The nanobody in this run covered a strand face of the bacterial pilus assembly protein PilZ, together with the loops along its edges. On that surface, exposed aromatic rings and prolines lay among lysines, arginines and a few acidic side chains. Every structure and outcome described here was predicted by computer, and none was measured.

Target sequence: MAEKRNINRYRKRLQLRFGENGPAHMAFTEDISESGLFIRTSRVYPPNTNLEIELLSIEDDELVNMKGVVMWAKAVPSALLRTAKKSGMGVKITNITSGEECYNKLLD

Starting nanobody: QVQLVESGGGLVQPGGSLRLSCAASRSILGFSYYGWYRQAPGKERESVASHIVGLGTFYADSVKGRFTISRDNAKNTVYLQMNSLKPEDTAVYYCTTIDEDEDEPSWGQGTQVTVSS

Computed backbone of the complex, before any changes:
């Protein structure tokens, strides 16, 4: 019987920029993992959107550049933004173009 | 957490149709997101169809016009109608949802769809 591997998620709030045509929009992560990010933002894109991402590692004072694809999105109407629930996107990392070692250090 | 059970998969000839069901253990009225993903052998999981409350319904380009996501609130069930099936649609199909109280999706165990002559 084969066991499925669980991907560890690390609750880290890291500053980033993201966008379809360059990392133009600022936000923060809610958590990160080996394969993905949860980005808290009111600017959500539908699934299968390709994103460019610049993640700031304050610990190393470096940028991590990556490409990702939106896997799911949650949009919270403005009337409900006063609740504990926030809009955001689950993004799968498709490529880390620079700063991979820096990113890997954050996974602890 | 919500439990999701997919059914309706099976073996079908090219050009055929299947309807997948995803029964939820509680009311789906509180879902902010629900969708279907698939994973073929040796490939990464991909979004096939999704509905984001407040934003709309979205399909992968490869299934647009052939697949339709829908729901029945009274039965707490999400559906995927798959028409004009092709061999490349062969995969395990997973249902996924996000409750309004959750920050990450819940996943079902999957149902196999095989399109082969």

Residues are numbered sequentially along each chain, without an antibody numbering scheme. At the start, the binder's CDR3 ran past target Trp72 and Lys74, with CDR1 and CDR2 alongside, while its framework met target Asn48, Met71 and Lys92. Each trial was built on and compared with the parent sequence, meaning the best design up to that point.

Trial 1 was D101A+E104K, both in CDR3. Binder Asp101 had only grazed target Lys85, while Glu104 formed a salt bridge with target Arg9. The pair came out ahead in the prediction and became the parent sequence. Ala101 made little contact, but Lys104 paired with target Asp31 and lay against Phe38 and Trp72, despite the nearby positive charge of Arg9. Binder Asp103 also gained a salt bridge to target Arg40 and contact with Lys85. Lysine plausibly suited the site because its hydrocarbon stem can cover rings while its tip reaches an acid, though the two mutations were not separated.

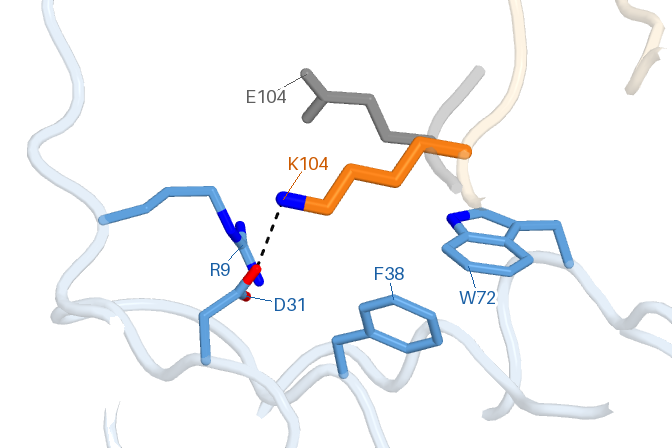
E104K with target Arg9, Asp31, Phe38 and Trp72; close-ups show the old side chain in gray, the new one in orange and target residues in blue. Throughout, dashed lines are the polar contacts of just the one model drawn; the text follows the consensus of the predictions, so the two can differ.

Trial 2, E100D, shortened a CDR3 residue that made a backbone hydrogen bond to target Lys74. It ranked about level with the parent sequence and was not kept. Asp100 made the same bond, although binder Asp103 stopped packing against target Lys85. A main-chain bond probably cared little about one methylene in the side chain.

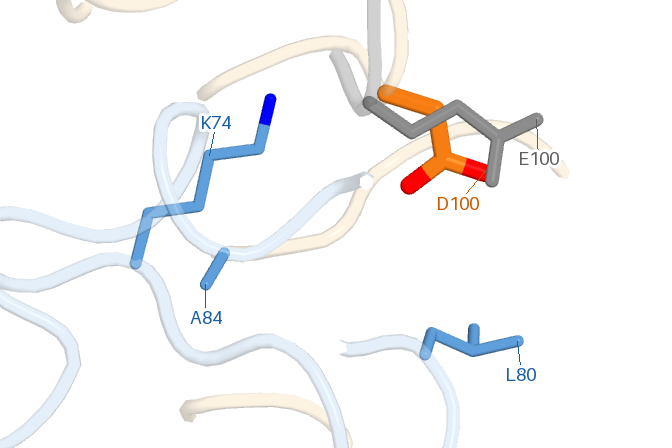
E100D near target Lys74, Leu80 and Ala84.

In trial 3, D103G removed a binder side chain that rested on target Phe38 and Lys85, formed salt bridges with Arg40 and Lys85, and sat close to Glu30. This was expected to reduce affinity sharply, and the binder could no longer be placed with confidence. Losing the charge pairs was a likely cause, and glycine may also have loosened the loop.

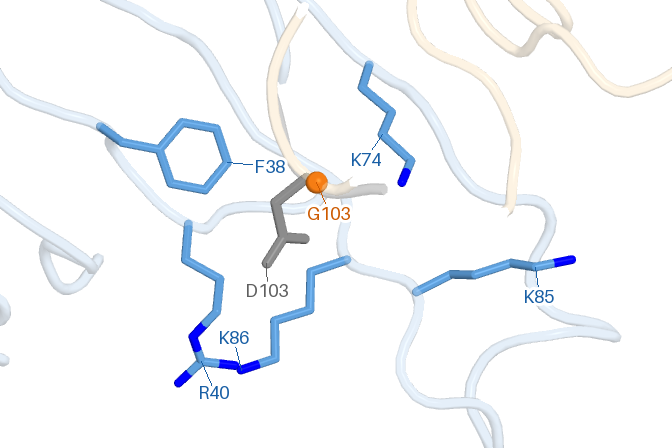
D103G among target Phe38, Arg40, Lys74, Lys85 and Lys86.

Trial 4 combined F58W+E102Y. Binder Phe58 in CDR2 had lain against target Pro46, and Glu102 in CDR3 made another backbone hydrogen bond to target Lys74. The variant ranked far worse. With no reliable model of the complex, it was unclear whether added bulk at either site or the loss of an acid near lysines was responsible.

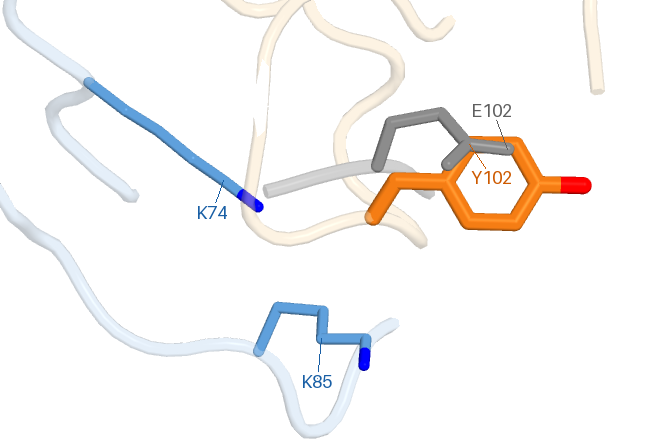
E102Y beside target Lys74 and Lys85.

Trial 5 was V53I+K104E. Binder Val53 in CDR2 had brushed target Ala75, while Lys104 engaged target Asp31, Phe38 and Trp72. The pair came out behind in the prediction. Ile53 remained marginal, Glu104 traded the lysine's contacts for the original bridge to target Arg9, and binder Ile98 slipped off target Lys74. The Asp31 site therefore looked more valuable than Arg9, though V53I could have contributed.

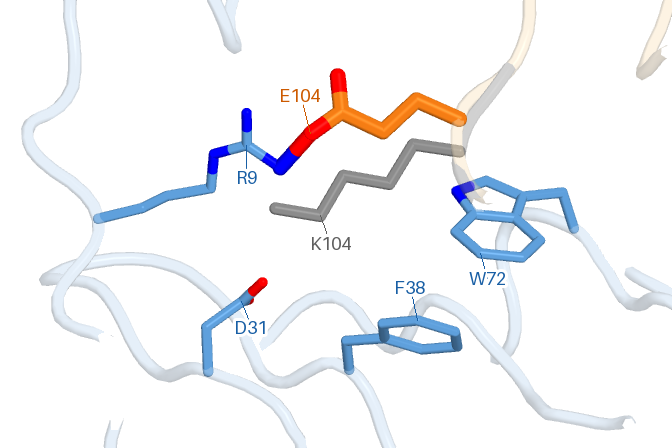
K104E with target Arg9, Asp31, Phe38 and Trp72.

Trial 6, E100P+P105A, changed the CDR3 residues that bonded to target Lys74 through the backbone and packed against target Trp72, respectively. A large reduction in affinity was predicted, with no dependable binding mode. Proline restricts the backbone and lacks an amide hydrogen, while alanine is smaller and more flexible than proline, so either mutation could have upset the loop.

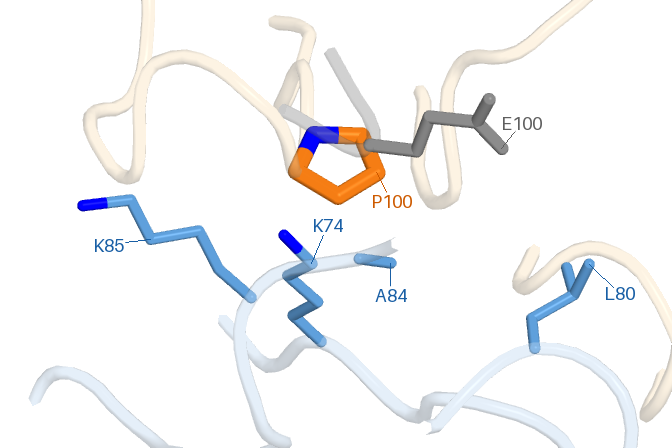
E100P, with the variant overlaid on the earlier design's pose, near target Lys74, Leu80, Ala84 and Lys85.

Trial 7 shortened the other binder glutamate with a backbone bond to target Lys74, through E102D. Predicted affinity was essentially unchanged, and the parent sequence stayed. The bond survived, while binder Asp103 again lost its packing on target Lys85. Either acid appeared to serve here.

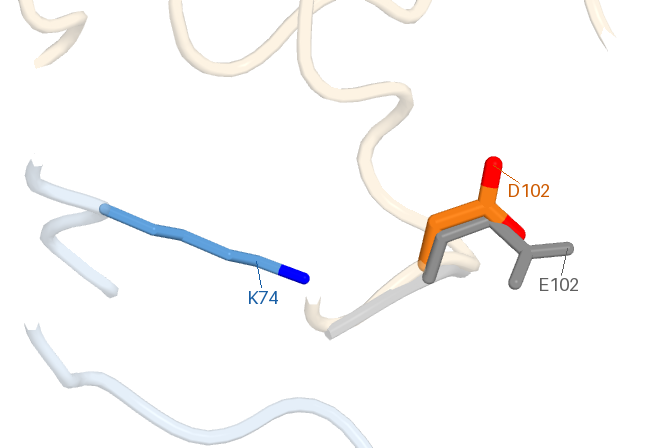
E102D next to target Lys74.

Trial 8 was Y33N+E100D. Binder Tyr33 in CDR1 had leaned on target Trp72, and Glu100 had its backbone bond to target Lys74. The variant ranked better, and both mutations were carried forward. Asn33 gave up the ring contact and hydrogen-bonded to the backbone of target Ala73, while Asp100 kept its bond. Since E100D alone had been neutral on the same parent sequence, Y33N was the likely source of the gain. A short amide seemed well matched to the exposed backbone of this strand.

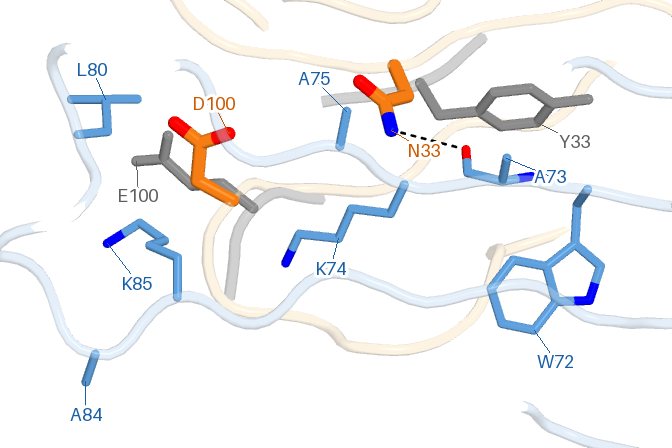
Y33N+E100D with target Trp72, Ala73, Lys74, Ala75, Leu80, Ala84 and Lys85.

In trial 9, F31L+P105Y replaced a CDR1 residue with no lasting target contact and the CDR3 proline on target Trp72. It fell far behind in the prediction, and its placement on the target was uncertain. Tyrosine may not have fitted the proline's space, or binder Phe31 may have supported its own loop.

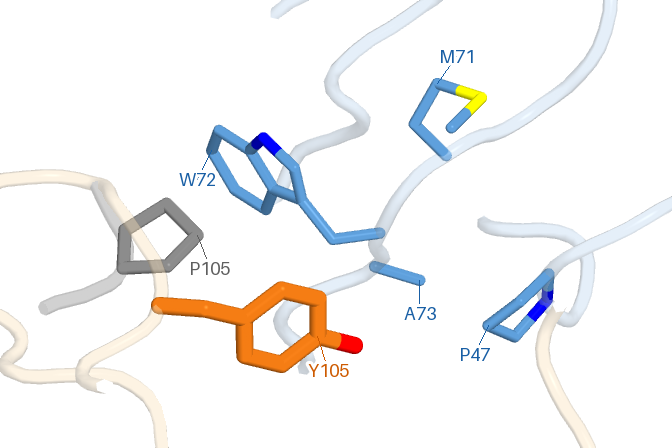
P105Y near target Pro47, Met71, Trp72 and Ala73.

Trial 10 introduced F58E+D100Y, where binder Phe58 had covered target Pro46 and Asp100 made the backbone bond to target Lys74. This was expected to reduce affinity. Glu58 still touched Pro46, and Tyr100 kept the bond, spread across target Val76, Pro77, Leu80 and Ala84, and added a main-chain bond with Lys85. The extra contacts did not explain the result. Possibly a charge against proline was a poor substitute for an aromatic ring, or the acid at binder position 100 was missed.

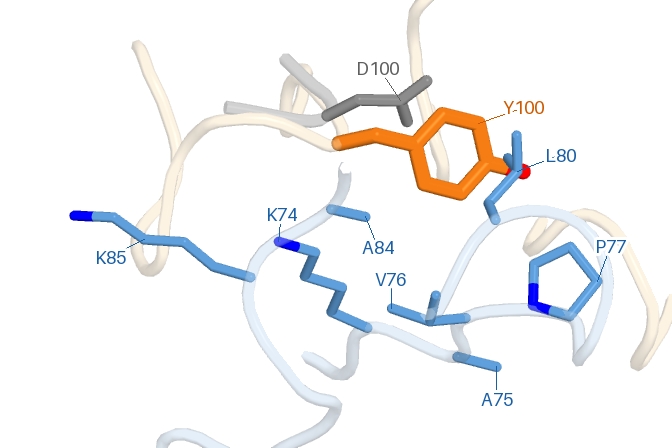
D100Y with target Lys74, Ala75, Val76, Pro77, Leu80, Ala84 and Lys85.

Trial 11 was G54P+K104Q. Binder Gly54 in CDR2 had skimmed target Pro77, and Lys104 bridged to target Asp31 while covering Phe38 and Trp72. The pair ranked worse. Pro54 just reached target Ala75, Gln104 only grazed the lysine's partners, and binder Asp103 came close to the like charge of target Glu30. A neutral side chain apparently could not replace the lysine, although stiffening CDR2 may also have cost something.

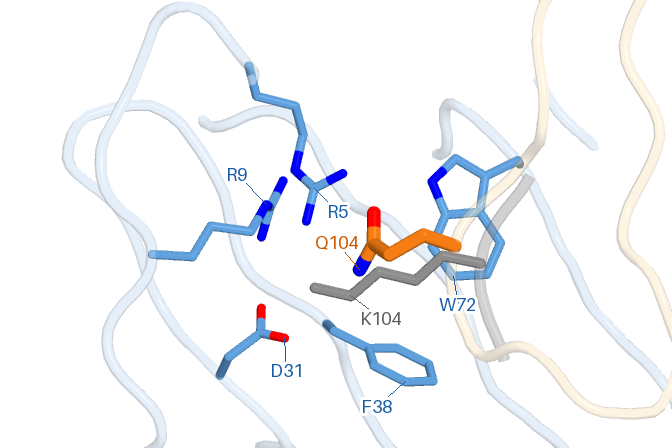
K104Q among target Arg5, Arg9, Asp31, Phe38 and Trp72.

Trial 12, D100S+P105I, again altered the binder's backbone partner for target Lys74 and its proline on target Trp72. The prediction put it behind the parent sequence. Both contacts persisted, and binder Asp103 gained a bridge to target Lys74, but binder Lys104 lost target Asp31 and Phe38. Proline may have helped aim the neighbouring lysine, though the serine's part could not be excluded.

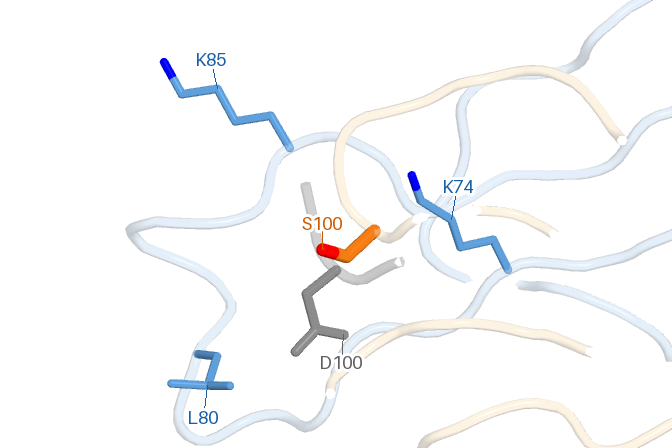
D100S near target Lys74, Leu80 and Lys85.

Trial 13 restored two starting residues with N33Y+K104E. Binder Asn33 had bonded to the backbone of target Ala73, and Lys104 had occupied the target's Asp31, Phe38 and Trp72 site. Affinity was expected to drop steeply. Tyr33 packed against target Pro47 and Trp72, and Glu104 returned to target Arg9. Giving up both polar anchors probably outweighed these replacements.

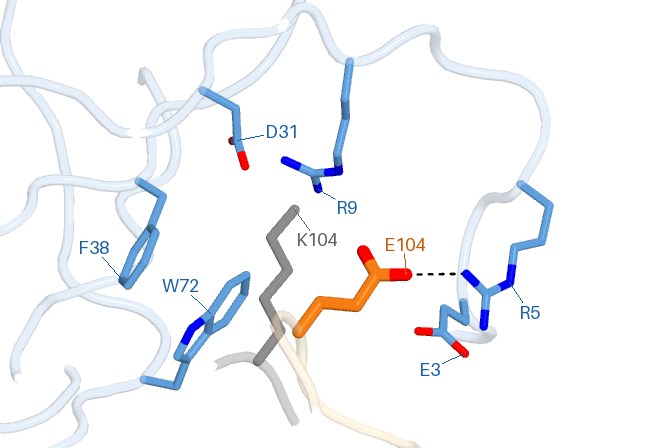
K104E with target Glu3, Arg5, Arg9, Asp31, Phe38 and Trp72.

Trial 14 was D103M+P105M. Binder Asp103 had touched target Phe38 and paired with Arg40, while Pro105 sat on target Trp72. The variant ranked much worse. Met103 contacted target Phe38, Trp72 and Lys74, and Met105 stayed on Trp72, but the Arg40 bridge was gone. Binder Asp100 and Glu102 also lost their backbone bonds to target Lys74, although Asp100 formed a salt bridge with it. Hydrophobic packing seemed unable to make up for the disrupted polar network.

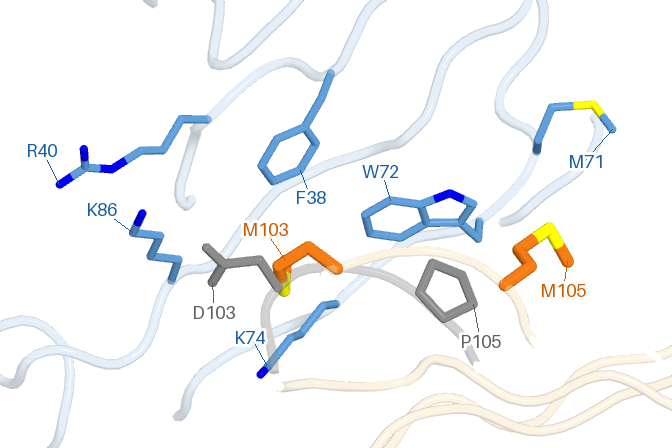
D103M+P105M with target Phe38, Arg40, Met71, Trp72, Lys74 and Lys86.

Trial 15 made a single CDR2 mutation, L55N, at a leucine in faint contact with target Val44 and Pro46. It was expected to enhance affinity and became the parent sequence. Asn55 itself only brushed target Val44 and Ala75, but the neighbouring contacts shifted. Binder Ser32 gained target Pro77, Asn33 packed against target Lys74 and moved its hydrogen bond from the Ala73 backbone to that of Ala75, and Ile98 left target Trp72. The benefit was probably indirect, perhaps because replacing a poorly buried leucine let the loops settle differently.

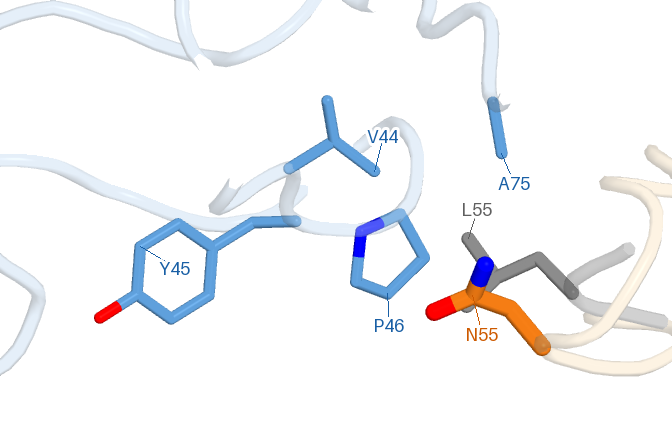
L55N beside target Val44, Tyr45, Pro46 and Ala75.

Trial 16, N33R, replaced the binder asparagine that touched target Lys74 and bonded to the Ala75 backbone. It came out far behind in the prediction, which gave no trustworthy arrangement of the complex. Like tyrosine, arginine may have been too large for this backbone contact, and it also brought positive charge next to Lys74.

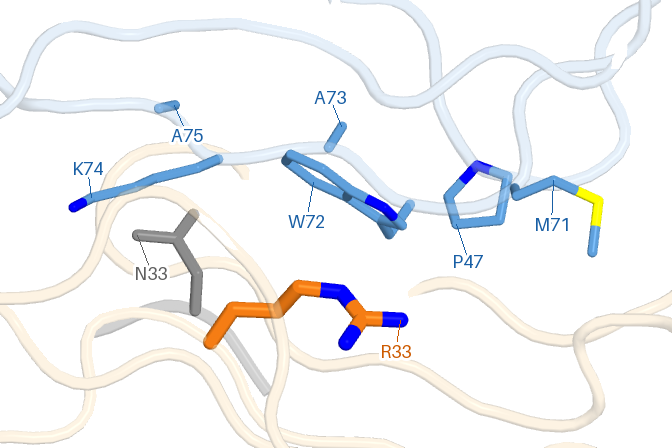
N33R near target Pro47, Met71, Trp72, Ala73, Lys74 and Ala75.

Trial 17 was D100E+K104E. Binder Asp100 by then packed against target Pro77 and Leu80 as well as bonding to Lys74, and Lys104 still held target Asp31, Phe38 and Trp72. The pair ranked far worse. Glu100 kept the Lys74 bond and Leu80 contact and reached target Ala84 and the Lys85 backbone, but Glu104 had no steady partner. Binder Ser32 and Tyr37 also lost their packing on target Pro77 and Met71. Because the two acids had earlier been interchangeable at binder position 100, K104E was the stronger suspect.

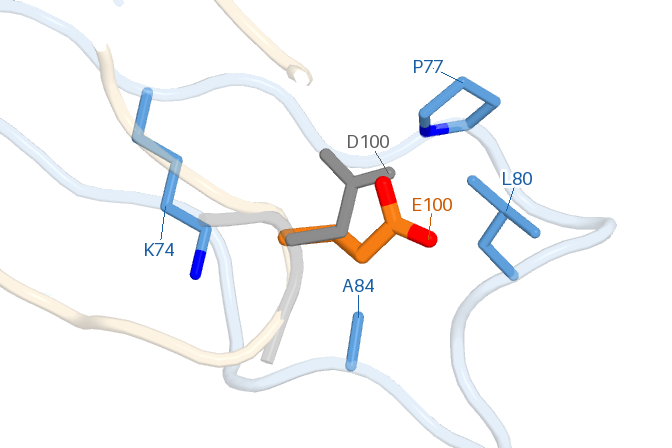
D100E with target Lys74, Pro77, Leu80 and Ala84.

In trial 18, V53T+D103T changed a binder valine that now packed against target Ala75 and Pro77, and the aspartate on target Phe38 and Arg40. Predicted affinity was greatly reduced. Thr53 retained only Pro77 and Thr103 only Phe38, while binder Lys104 lost its own Phe38 contact. The missing Arg40 bridge fitted the earlier results at binder position 103, though a hydroxyl against a nonpolar loop may have added to the loss.

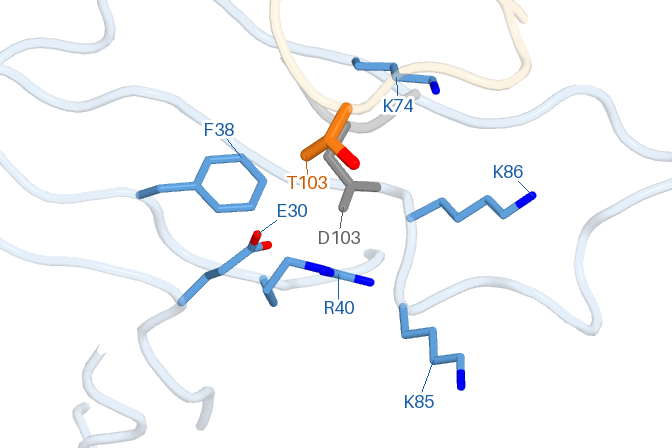
D103T among target Glu30, Phe38, Arg40, Lys74, Lys85 and Lys86.

Trial 19 was I98Y+D103Y, both in CDR3. Binder Ile98 had rested against target Lys74, and Asp103 against target Phe38 with its bridge to Arg40. The prediction placed this variant far behind. Tyr98 covered target Trp72, Ala73 and Lys74, while Tyr103 hydrogen-bonded to target Glu30 and packed against Phe38, Arg40 and Lys86. The salt bridge disappeared, however, as did binder Tyr37's packing on target Met71 and Ser47's bond to target Asn48. The two rings may have pushed the framework away from the target.

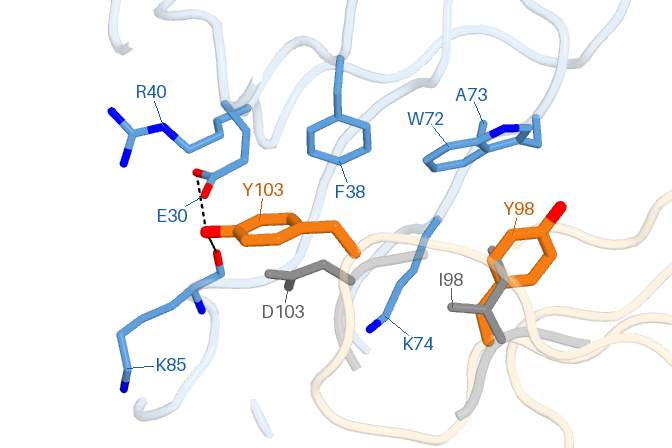
I98Y+D103Y with target Glu30, Phe38, Arg40, Trp72, Ala73, Lys74 and Lys85.

The best design overall was the parent sequence from trial 15, carrying Y33N+L55N+E100D+D101A+E104K. It ranked far better than the start, and its interface was predicted with confidence.

Final nanobody: QVQLVESGGGLVQPGGSLRLSCAASRSILGFSNYGWYRQAPGKERESVASHIVGNGTFYADSVKGRFTISRDNAKNTVYLQMNSLKPEDTAVYYCTTIDDAEDKPSWGQGTQVTVSS

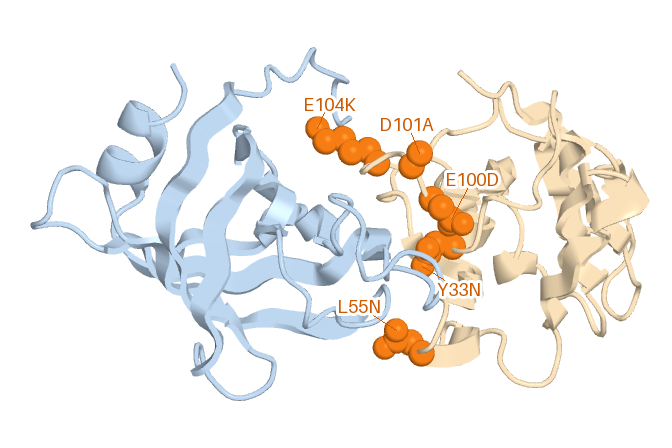
The whole final complex, with the target in pale blue, the binder in pale orange and side chains that differ from the start as orange spheres.

On this target, the predictions favored a CDR3 with complementary charges side by side: Asp103 for target Arg40, and Lys104 for target Asp31 and the rings of Phe38 and Trp72. Binder Pro105 lay on Trp72, and positions 100 and 102 made backbone bonds to target Lys74, with either acid tolerated. In CDR1, the predictions favored a small amide at position 33 to meet the target backbone around Ala73 to Ala75. In CDR2, they preferred asparagine to leucine at the peripheral position 55, while nonpolar Ile52, Val53 and Phe58 covered target Pro46, Ala75 and Pro77 between them. Framework Tyr37, Glu44 and Ser47 held target Met71, Lys92 and Asn48, but were never mutated.

The predictions argued against removing the acid at binder position 103, neutralizing or reversing the charge at 104, enlarging 33 and replacing Pro105, although much of that evidence came from paired mutations. Variants with large new side chains often touched more of the target and still ranked worse, so the predictions favored preserving the charge pairs and backbone hydrogen bonds over adding bulk.